# Substitutions in a nanobody against a DUF1788 domain-containing protein

The target, a DUF1788 domain-containing protein from Methanomicrobia (possibly one domain of it): MKLEERLELLKEELQKEDFLKARGLGNEVPFWIFDYPPEKELLVRDTITKVIPALEKKSIQVLEIDLYDVCLEILEKKISAEKIGSFEGNKGSDELLKKLKLMLKPDILKNAIQQKMNENDGFQLIFLTGVGKAWPMVRSHSVLNNLQPLLGNIPLVTFYPGKYSGFDLSLFGKFRDANYYRAFRLINTDNVSQS

The starting nanobody: QVQLQESGGGLVQPGGSLRLSCAASGFTGSTLFESWVRQAPGEGREWVSDIGWILGEKFYADSVKGRFTIARDNVKNTLYLLMDSLKSDDTAVYYCARLTLELGGEPTLTLHWGQGTQVTVSS

In silico complex, binder last:
């Protein structure tokens, strides 16, 4: 199925009561991955900006968590006035990346995301976005593993610029991210196990 | 092409007020902080005030707390420093600065500087 057709189905599928109530999943968590070709990022983001208001008009409140924006918020809190000057003339990508990863450890990310959830109520659905922009500072599977115990039966849709086979994540179609088998591929006409 | 341009400096009497502006253009990465930094003659840099881009948290040096206010106009892409109750010790060149993060290719954290605007507090 073409991406454009999958995007058109998105609004319809996300309104279904069985999806929102996590029905037909047995003991599995309602984690969904919407994978897409990385070159289509702008189309997918434009679609998201239209889908969220459309769902809200139908009384389906969505909490969007942009992973990159969460990263920037954490960095804002950890970088102080006395430390801004220490970044002047920052040297190599490897050393900088190492520093960024230390500031963005999985438990710190989990706590920041939990705080966003606590600051919002009444949402029935979570979108995880910004996965591509947060790479290589943060790995998506690490986020998904940490979110799993927090979410209960609230569906999570992860917008992933790459490929998800049902158990392998491939970021940008090039970088093996991780094995992750605790999600379902959203809008998969051959393998959707919804009743 | 990245440009920070300060304006609004000048000569003012003690107890007077000034508003500094910093117009920004050409930035493509993510901004983490915007800052005002001053340098008096023969002195090192003093970090005066910061504003976080995402959360909007504001920070002030003890020497200016209660007298200076940092503000940002996102529509105009302009940073302000409102300076009240000016003292002779506030005489300096005032620079705006912006800390940016770019991730396309190699990760880069860059501190960008303006050209500075002179503030002179003299009777």
């Amino acid at each position: 199925m073409k991406l454009e057709e999958r995007l058109e189905l998105l609004k319809e599928e996300l309104q279904k009561e069985d999806f929102l109530k996590a029905r037909g999943l047995g003991n599995e968590v309602p984690f969904w991955i919407f994978d897409y070709p990385p070159e289509k990022e702008l189309l997918v983001r434009d679609t998201i900006t239209k889908v969220i208001p459309a769902l809200e008009k139908k009384s389906i409140q969505v909490l969007e968590i942009d992973l990159y924006d969460v990263c920037l918020e954490i960095l804002e809190k950890k970088i102080s006035a006395e430390k801004i000057g220490s970044f002047e003339g920052n040297k190599g990508s490897d050393e900088l990346l190492k520093k960024l990863k230390l500031m963005l450890k999985p438990d710190i990310l989990k706590n920041a995301i939990q705080q966003k959830m606590n600051e919002n109520d009444g949402f029935q659905l979570i979108f995880l976005t910004g996965v591509g922009k947060a790479w290589p500072m943060v790995r998506s599977h690490s986020v998904l593993n940490n979110l799993q115990p927090l979410l209960g039966n609230i569906p999570l849709v992860t917008f992933y610029p790459g490929k998800y086979s049902g158990f392998d994540l491939s970021l940008f179609g090039k970088f093996r991210d991780a094995n992750y088998y605790r999600a379902f591929r959203l809008i998969n006409t051959d393998n959707v196990s919804q009743s | 092409q990245v440009q920070l341009q300060e304006s609004g400096g000048g000569l003012v009497q003690p107890g007077g007020s000034l508003r500094l502006s910093c117009a920004a253009s050409g930035f493509t990465g993510s901004t983490l902080f915007e800052s005002w930094v001053r340098q008096a003659p023969g002195e090192g840099r003093e970090w005066v005030s910061d504003i976080g881009w995402i959360l909007g948290e504001k920070f002030y040096a003890d020497s200016v707390k209660g007298r200076f206010t940092i503000a940002r106009d996102n529509v105009k892409n302009t940073l302000y420093l409102l300076m009240d109750s000016l003292k002779s010790d506030d005489t300096a060149v005032y620079y705006c600065a912006r800390l940016t993060l770019e991730l396309g290719g190699e990760p880069t954290l860059t501190l960008h500087w303006g050209q500075g605007t002179q503030v002179t507090v003299s009777s």

The site was largely helical. The target offered nonpolar surface at Tyr68, Leu72, Leu75, Ile79, Ile84, Leu96 and Met137, alongside charged residues such as Glu76, Glu88 and Lys133. The binder's CDR1 loop lay across target Tyr68, Leu72 and Ile84, its CDR2 backbone hydrogen-bonded to target Glu76, and CDR3 supplied leucine contacts. In the binder's framework, Trp47 rested against target Ile84 and Arg45 paired with target Glu88.

Residues are numbered sequentially along each chain, not by an antibody scheme. All structures and outcomes here were computed, and none was measured. Each mutant was made from, and compared with, the incumbent, meaning the best design up to that point.

## Lys58Thr + Pro107Val

Predicted affinity rose with Lys58Thr + Pro107Val. In CDR3, the proline had touched target Leu97, whereas the valine met target Leu96, and binder Leu99 gained contact with target Ile84. Removing the proline ring may have let the loop settle differently. Position 58 had no steady contact either way, but its contribution could not be excluded. This mutant became the incumbent.

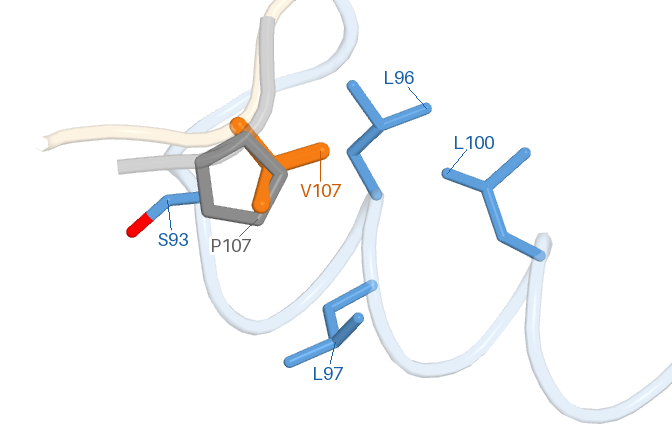
Pro107Val near target Ser93, Leu96, Leu97 and Leu100, with the old side chain gray, the new one orange and target residues blue. Only one of the repeated predictions is pictured each time, with dashes for its possible hydrogen bonds; the discussion ignores those that don't recur across predictions.

## Ser30Asp + Ile54Arg + Glu106Val + Val107Pro

Ser30Asp + Ile54Arg + Glu106Val + Val107Pro ranked about level with the incumbent and was not adopted. Asp30 preserved serine's hydrogen bond to target Tyr68, and Arg54 added a salt bridge to target Asp69. Val106 still touched target Ser93, while position 107 traded target Leu96 for Pro136. Contacts with target Ala81 and Met137 were lost elsewhere, so gains and losses may have cancelled.

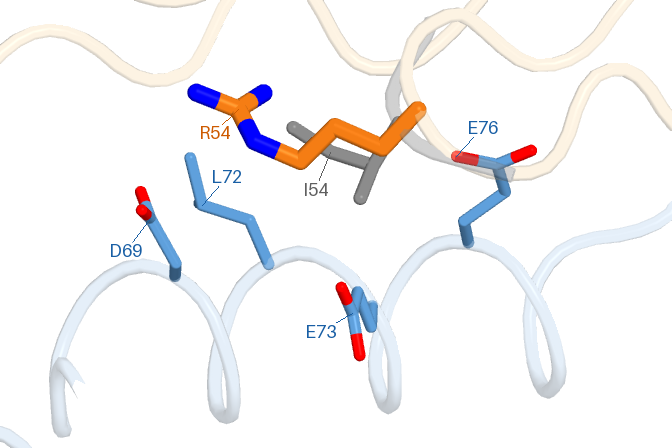
Ile54Arg beside target Asp69, Leu72, Glu73 and Glu76.

## Leu32Phe + Trp53Lys

Leu32Phe + Trp53Lys ranked far lower. In the incumbent, Leu32 lay against target Leu72, and the Trp53 backbone bonded to target Glu76. The mutant could not be placed reliably, leaving no new contacts to interpret. Extra bulk in CDR1 or the loss of an aromatic ring supporting CDR2 might have been responsible.

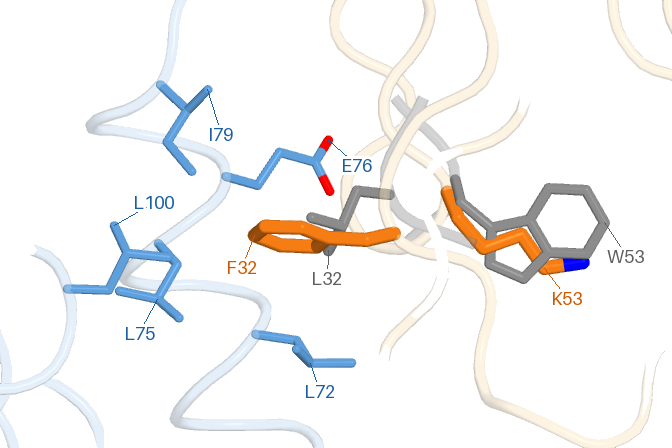
Leu32Phe + Trp53Lys with target Leu72, Leu75, Glu76, Ile79 and Leu100.

## Leu32Glu + Gly52Arg

Predicted affinity fell steeply with Leu32Glu + Gly52Arg, and no trustworthy pose emerged. Glutamate would have brought a charge to the nonpolar contact with target Leu72. Binder Gly52 had only grazed target Glu76, but a long arginine there may have crowded the CDR2 backbone away from its partner.

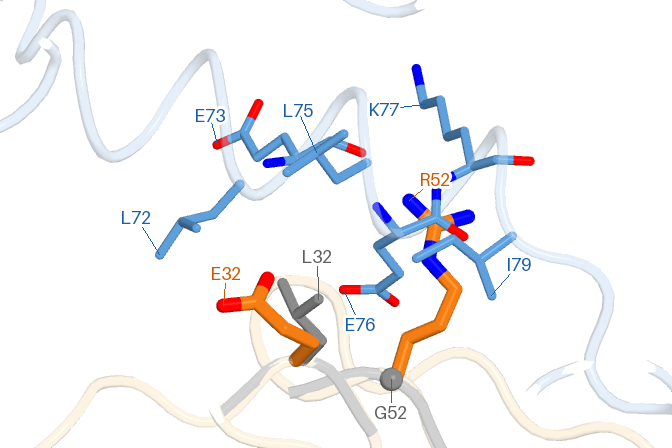
Leu32Glu + Gly52Arg laid onto the incumbent's pose, near target Leu72, Leu75 and Glu76.

## Ser30Asp + Phe33His

Ser30Asp + Phe33His was computed to be favorable. Phenylalanine had simply packed against target Glu76, Ile79 and Ile84. Histidine still packed against Glu76 and Ile84, and also hydrogen-bonded to the target backbone at Glu76 and Ile79. A flat ring with polar nitrogens plausibly suited this mix of nonpolar surface and accessible backbone.

Asp30 made the same contacts as serine, so histidine seemed the likelier contributor, although it was not tested alone. Both CDR1 substitutions were carried forward.

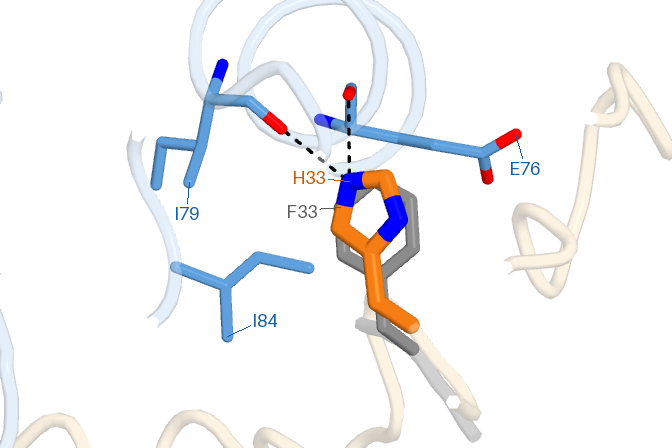
Phe33His among target Glu76, Ile79 and Ile84.

## His33Leu + Val107Pro

His33Leu + Val107Pro was computed to be strongly unfavorable. Leucine touched target Ile79, Ser80 and Ile84 but could not reproduce histidine's hydrogen bonds. Pro107 met target Pro136 and Met137, where valine had by then only brushed the area around target Leu96. Binder Trp47 also lost target Ile84, and CDR2 lost contacts with target Ala81. The new packing apparently did not repay these losses.

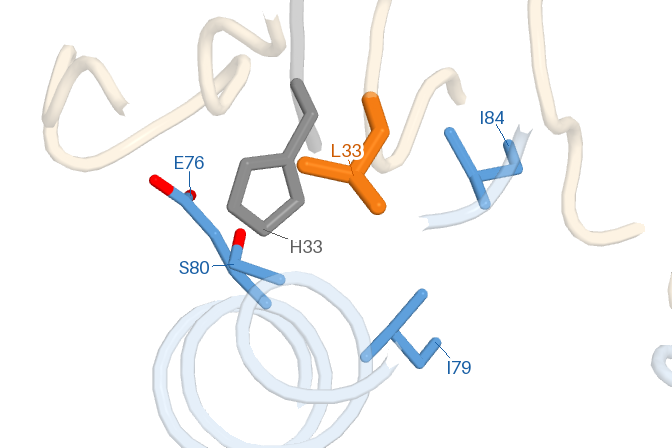
His33Leu with target Glu76, Ile79, Ser80 and Ile84.

## Trp53Tyr + Leu103Glu

Trp53Tyr + Leu103Glu ranked much lower and yielded no dependable complex. Binder Leu103 had rested on target Tyr68 and Met137, where burying a carboxylate would probably be costly. Tyrosine could in principle preserve the backbone bond from position 53 to target Glu76, but might have supported the loop differently.

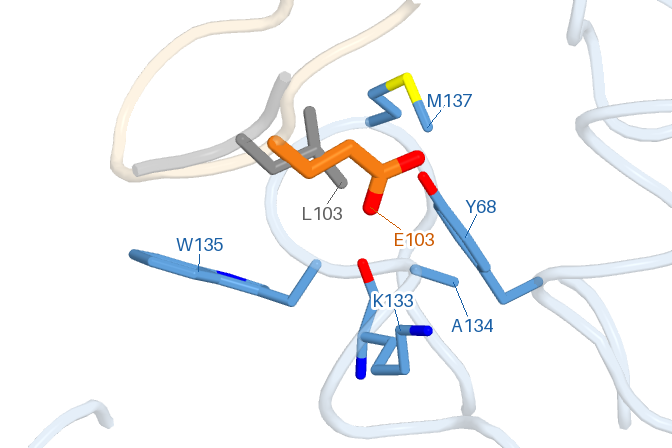
Leu103Glu laid onto the incumbent's pose, near target Tyr68, Lys133 and Met137.

## Gly52Asp + Glu57Arg

With Gly52Asp + Glu57Arg, predicted affinity fell sharply. Both original CDR2 residues had made only glancing contact with target Glu76, and the mutant's placement was too uncertain to read. Aspartate may have crowded and repelled that glutamate, while arginine may have been unwelcome near target Lys77.

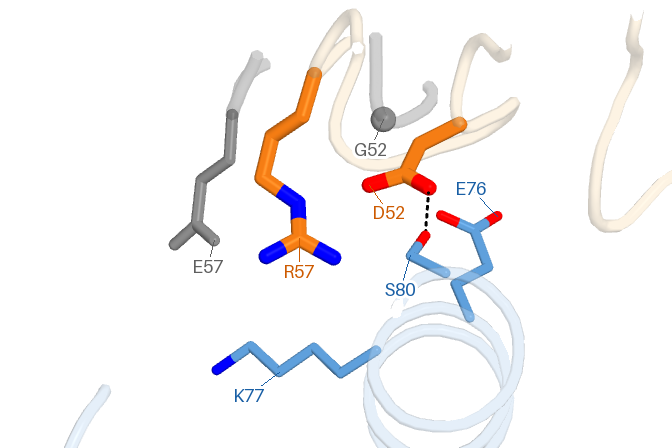
Gly52Asp + Glu57Arg near target Glu76, Lys77 and Ser80.

## Leu99Trp + Leu111Gln

Leu99Trp + Leu111Gln ranked far below the incumbent. Both CDR3 leucines had leaned on target Ile84. Tryptophan maintained that contact, but the polar glutamine found no lasting partner. Binder Leu32 also left target Leu72 and Leu75, and the salt bridge from binder Arg45 to target Glu88 disappeared. Added bulk or polarity here seemed to disturb the wider interface.

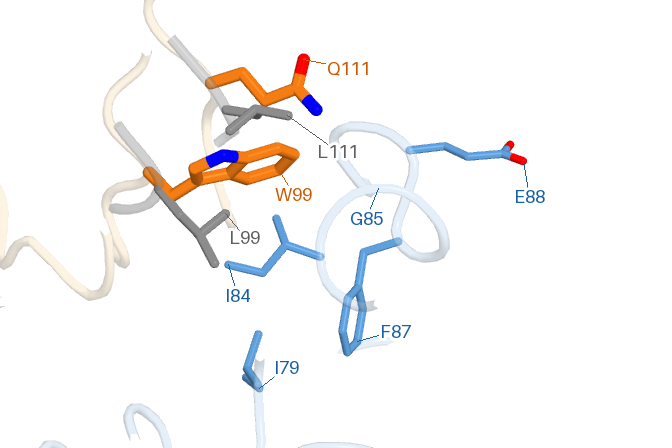
Leu99Trp + Leu111Gln facing target Ile79, Ile84, Phe87 and Glu88.

## Glu34Thr + Glu57Asn + Glu102Asp + Leu103Val

Glu34Thr + Glu57Asn + Glu102Asp + Leu103Val ranked higher and became the incumbent. Positions 34 and 102 had no stable target contact before or after, and position 57 remained marginal. The smaller Val103 retained target Tyr68 but released Met137, while binder Asp30 gained a salt bridge to target Lys133.

That bridge may have helped, as may shedding negative charge opposite a glutamate-rich site. The contacts did not single out any one substitution.

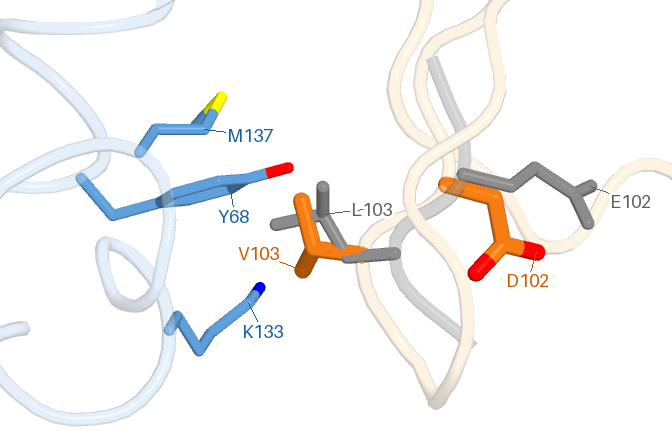
Glu102Asp + Leu103Val with target Tyr68, Lys133 and Met137.

## Leu32Phe + Gly52Glu + Trp53Tyr + Thr108Phe

Leu32Phe + Gly52Glu + Trp53Tyr + Thr108Phe was computed to be highly unfavorable. Phe32 extended leucine's contacts to target Glu76 and Ile79, Tyr53 kept the backbone hydrogen bond, and Phe108 lost threonine's faint touch on target Leu96. Glu52 placed a negative charge beside target Glu76, and binder Trp47 lost target Ile84 and Gly85.

Repulsion was a plausible cause. However, the mutant with arginine at position 52 had also fared badly, so limited room better fitted all the replacements tried there.

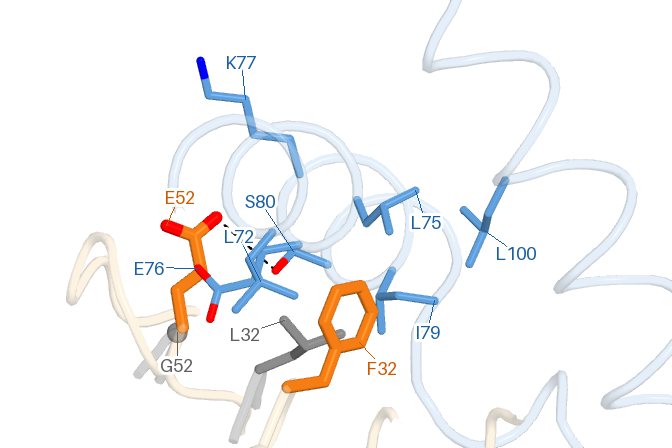
Leu32Phe + Gly52Glu near target Leu72, Leu75, Glu76 and Ile79.

## His33Pro + Trp53Gly + Ile54Arg + Gly105Arg

Predicted affinity fell a long way with His33Pro + Trp53Gly + Ile54Arg + Gly105Arg. Proline gave up histidine's hydrogen bonds and its contact with target Ile84. Gly53 still bonded through its backbone to target Glu76, Arg54 again reached target Asp69, and position 105 stayed unengaged. The binder shifted, with its Trp47 moving from target Ile84 and Gly85 to Lys83. The added salt bridge evidently could not compensate.

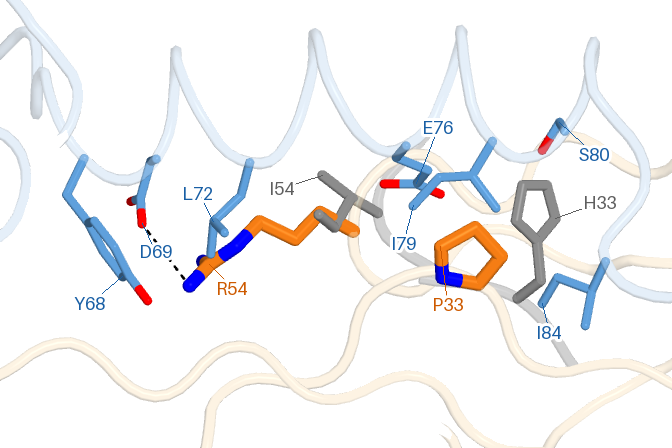
His33Pro + Ile54Arg with target Asp69, Leu72, Glu76, Ile79 and Ile84.

## His33Val + Val107Pro

His33Val + Val107Pro ranked lower. Val33 packed along target Glu76, Ile79, Ser80 and Ile84 without histidine's hydrogen bonds, and Pro107 added target Met137 to the existing Pro136 contact. In the shifted pose, binder Asp50 bonded to the backbone of target Ile84, but binder Arg45 lost its salt bridge. Broader packing again seemed a poor exchange for specific polar contacts.

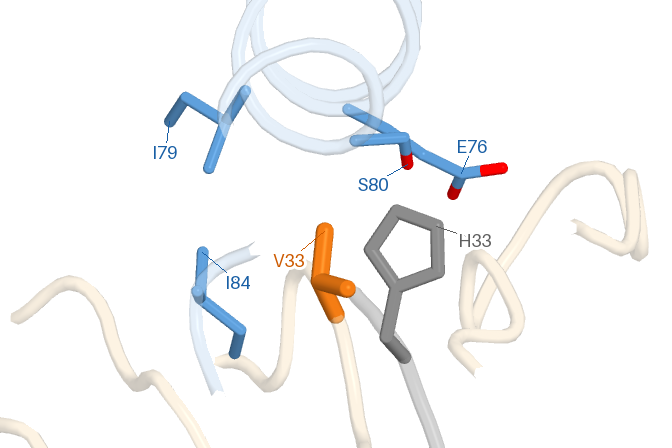
His33Val beside target Glu76, Ile79, Ser80 and Ile84.

## Ile54Tyr + Leu55Arg + Phe59Arg + Val103Lys

Ile54Tyr + Leu55Arg + Phe59Arg + Val103Lys was computed to be very unfavorable. Tyr54 reproduced isoleucine's contacts. Arg55 exchanged packing on target Glu76 and Lys77 for salt bridges to target Glu73 and Glu119, but approached the like charge of target Lys116. Position 59 traded its contact with target Ala81 for hydrogen bonds to the target backbone, and Lys103 bonded to the backbone of target Lys133 and Trp135.

Meanwhile the binder moved, its Asp30 lost target Lys133, and its His33 lost target Glu76. The new polar contacts apparently came at the expense of more useful ones.

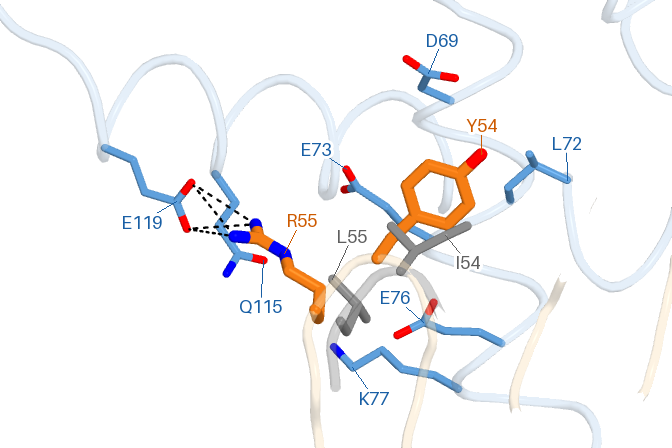
Ile54Tyr + Leu55Arg near target Leu72, Glu73, Glu76, Lys77 and Glu119.

## Asp30Glu + Leu111Asp

Asp30Glu + Leu111Asp brought a large fall in predicted affinity. Despite its unchanged charge, the longer Glu30 lost both the hydrogen bond to target Tyr68 and the bridge to target Lys133. Asp111 abandoned leucine's contacts with target Ile84 and Glu88, as might be expected of an acid facing a hydrophobe and another acid. Either substitution could have accounted for the fall.

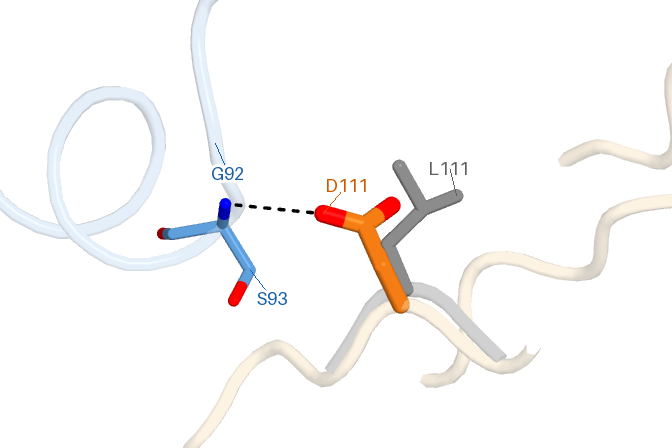
Leu111Asp near target Gly92 and Ser93, with the incumbent laid onto the mutant's pose.

## His33Ile + Glu106Val

Predicted affinity fell with His33Ile + Glu106Val. Position 106 only skimmed target Ser93 in either form. Ile33 covered the same target residues as valine had, again without hydrogen bonds, and binder Trp47 and Phe59 lost packing. With so little contact at position 106, this was the clearest suggestion that histidine's polar ring mattered.

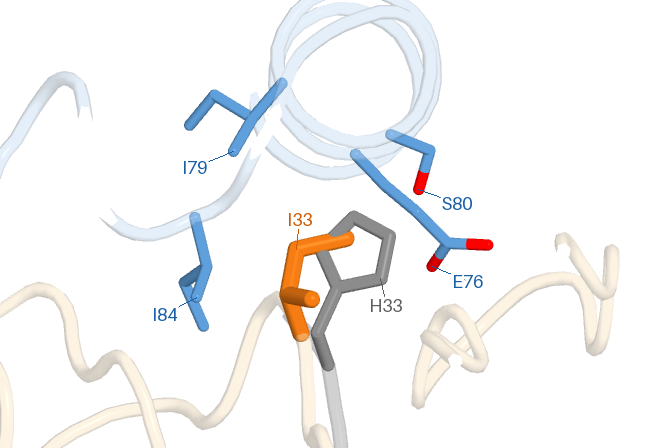
His33Ile against target Glu76, Ile79, Ser80 and Ile84.

## The resulting nanobody

The best design overall carried Ser30Asp + Phe33His + Glu34Thr + Glu57Asn + Lys58Thr + Glu102Asp + Leu103Val + Pro107Val. It ranked far higher than the starting nanobody, and its interface was predicted with confidence.

Its sequence: QVQLQESGGGLVQPGGSLRLSCAASGFTGDTLHTSWVRQAPGEGREWVSDIGWILGNTFYADSVKGRFTIARDNVKNTLYLLMDSLKSDDTAVYYCARLTLDVGGEVTLTLHWGQGTQVTVSS

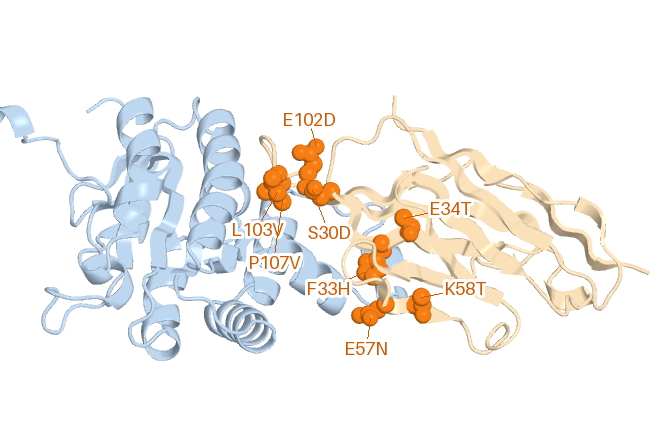
The whole final complex, with the target pale blue, the binder pale orange and side chains that differ from the start as orange spheres.

## What this target wants from a binder

Because substitutions always came in groups, preferences at single positions remain inferences. In CDR1, the predictions favored a short acid at position 30 for target Tyr68 and Lys133, leucine at 32 for target Leu72 and Leu75, and histidine at 33 to combine packing with hydrogen bonds to the target backbone. In CDR2, they favored glycine at 52, with the backbone of Trp53, Ile54 and Leu55 holding target Glu76.

Nonpolar side chains carried much of the rest: binder Trp47 and Leu111 on target Ile84, binder Leu99 and Leu109 on target Phe87, and binder Leu101 and Val103 on target Tyr68. Framework Arg45 supplied the positive partner for target Glu88.

The predictions argued against aliphatic residues at binder position 33, larger or charged residues at 52, polar residues at 111, and acids at 32 or 103. They favored preserving the fit around target Glu76 and Ile84 over adding salt bridges at its edge.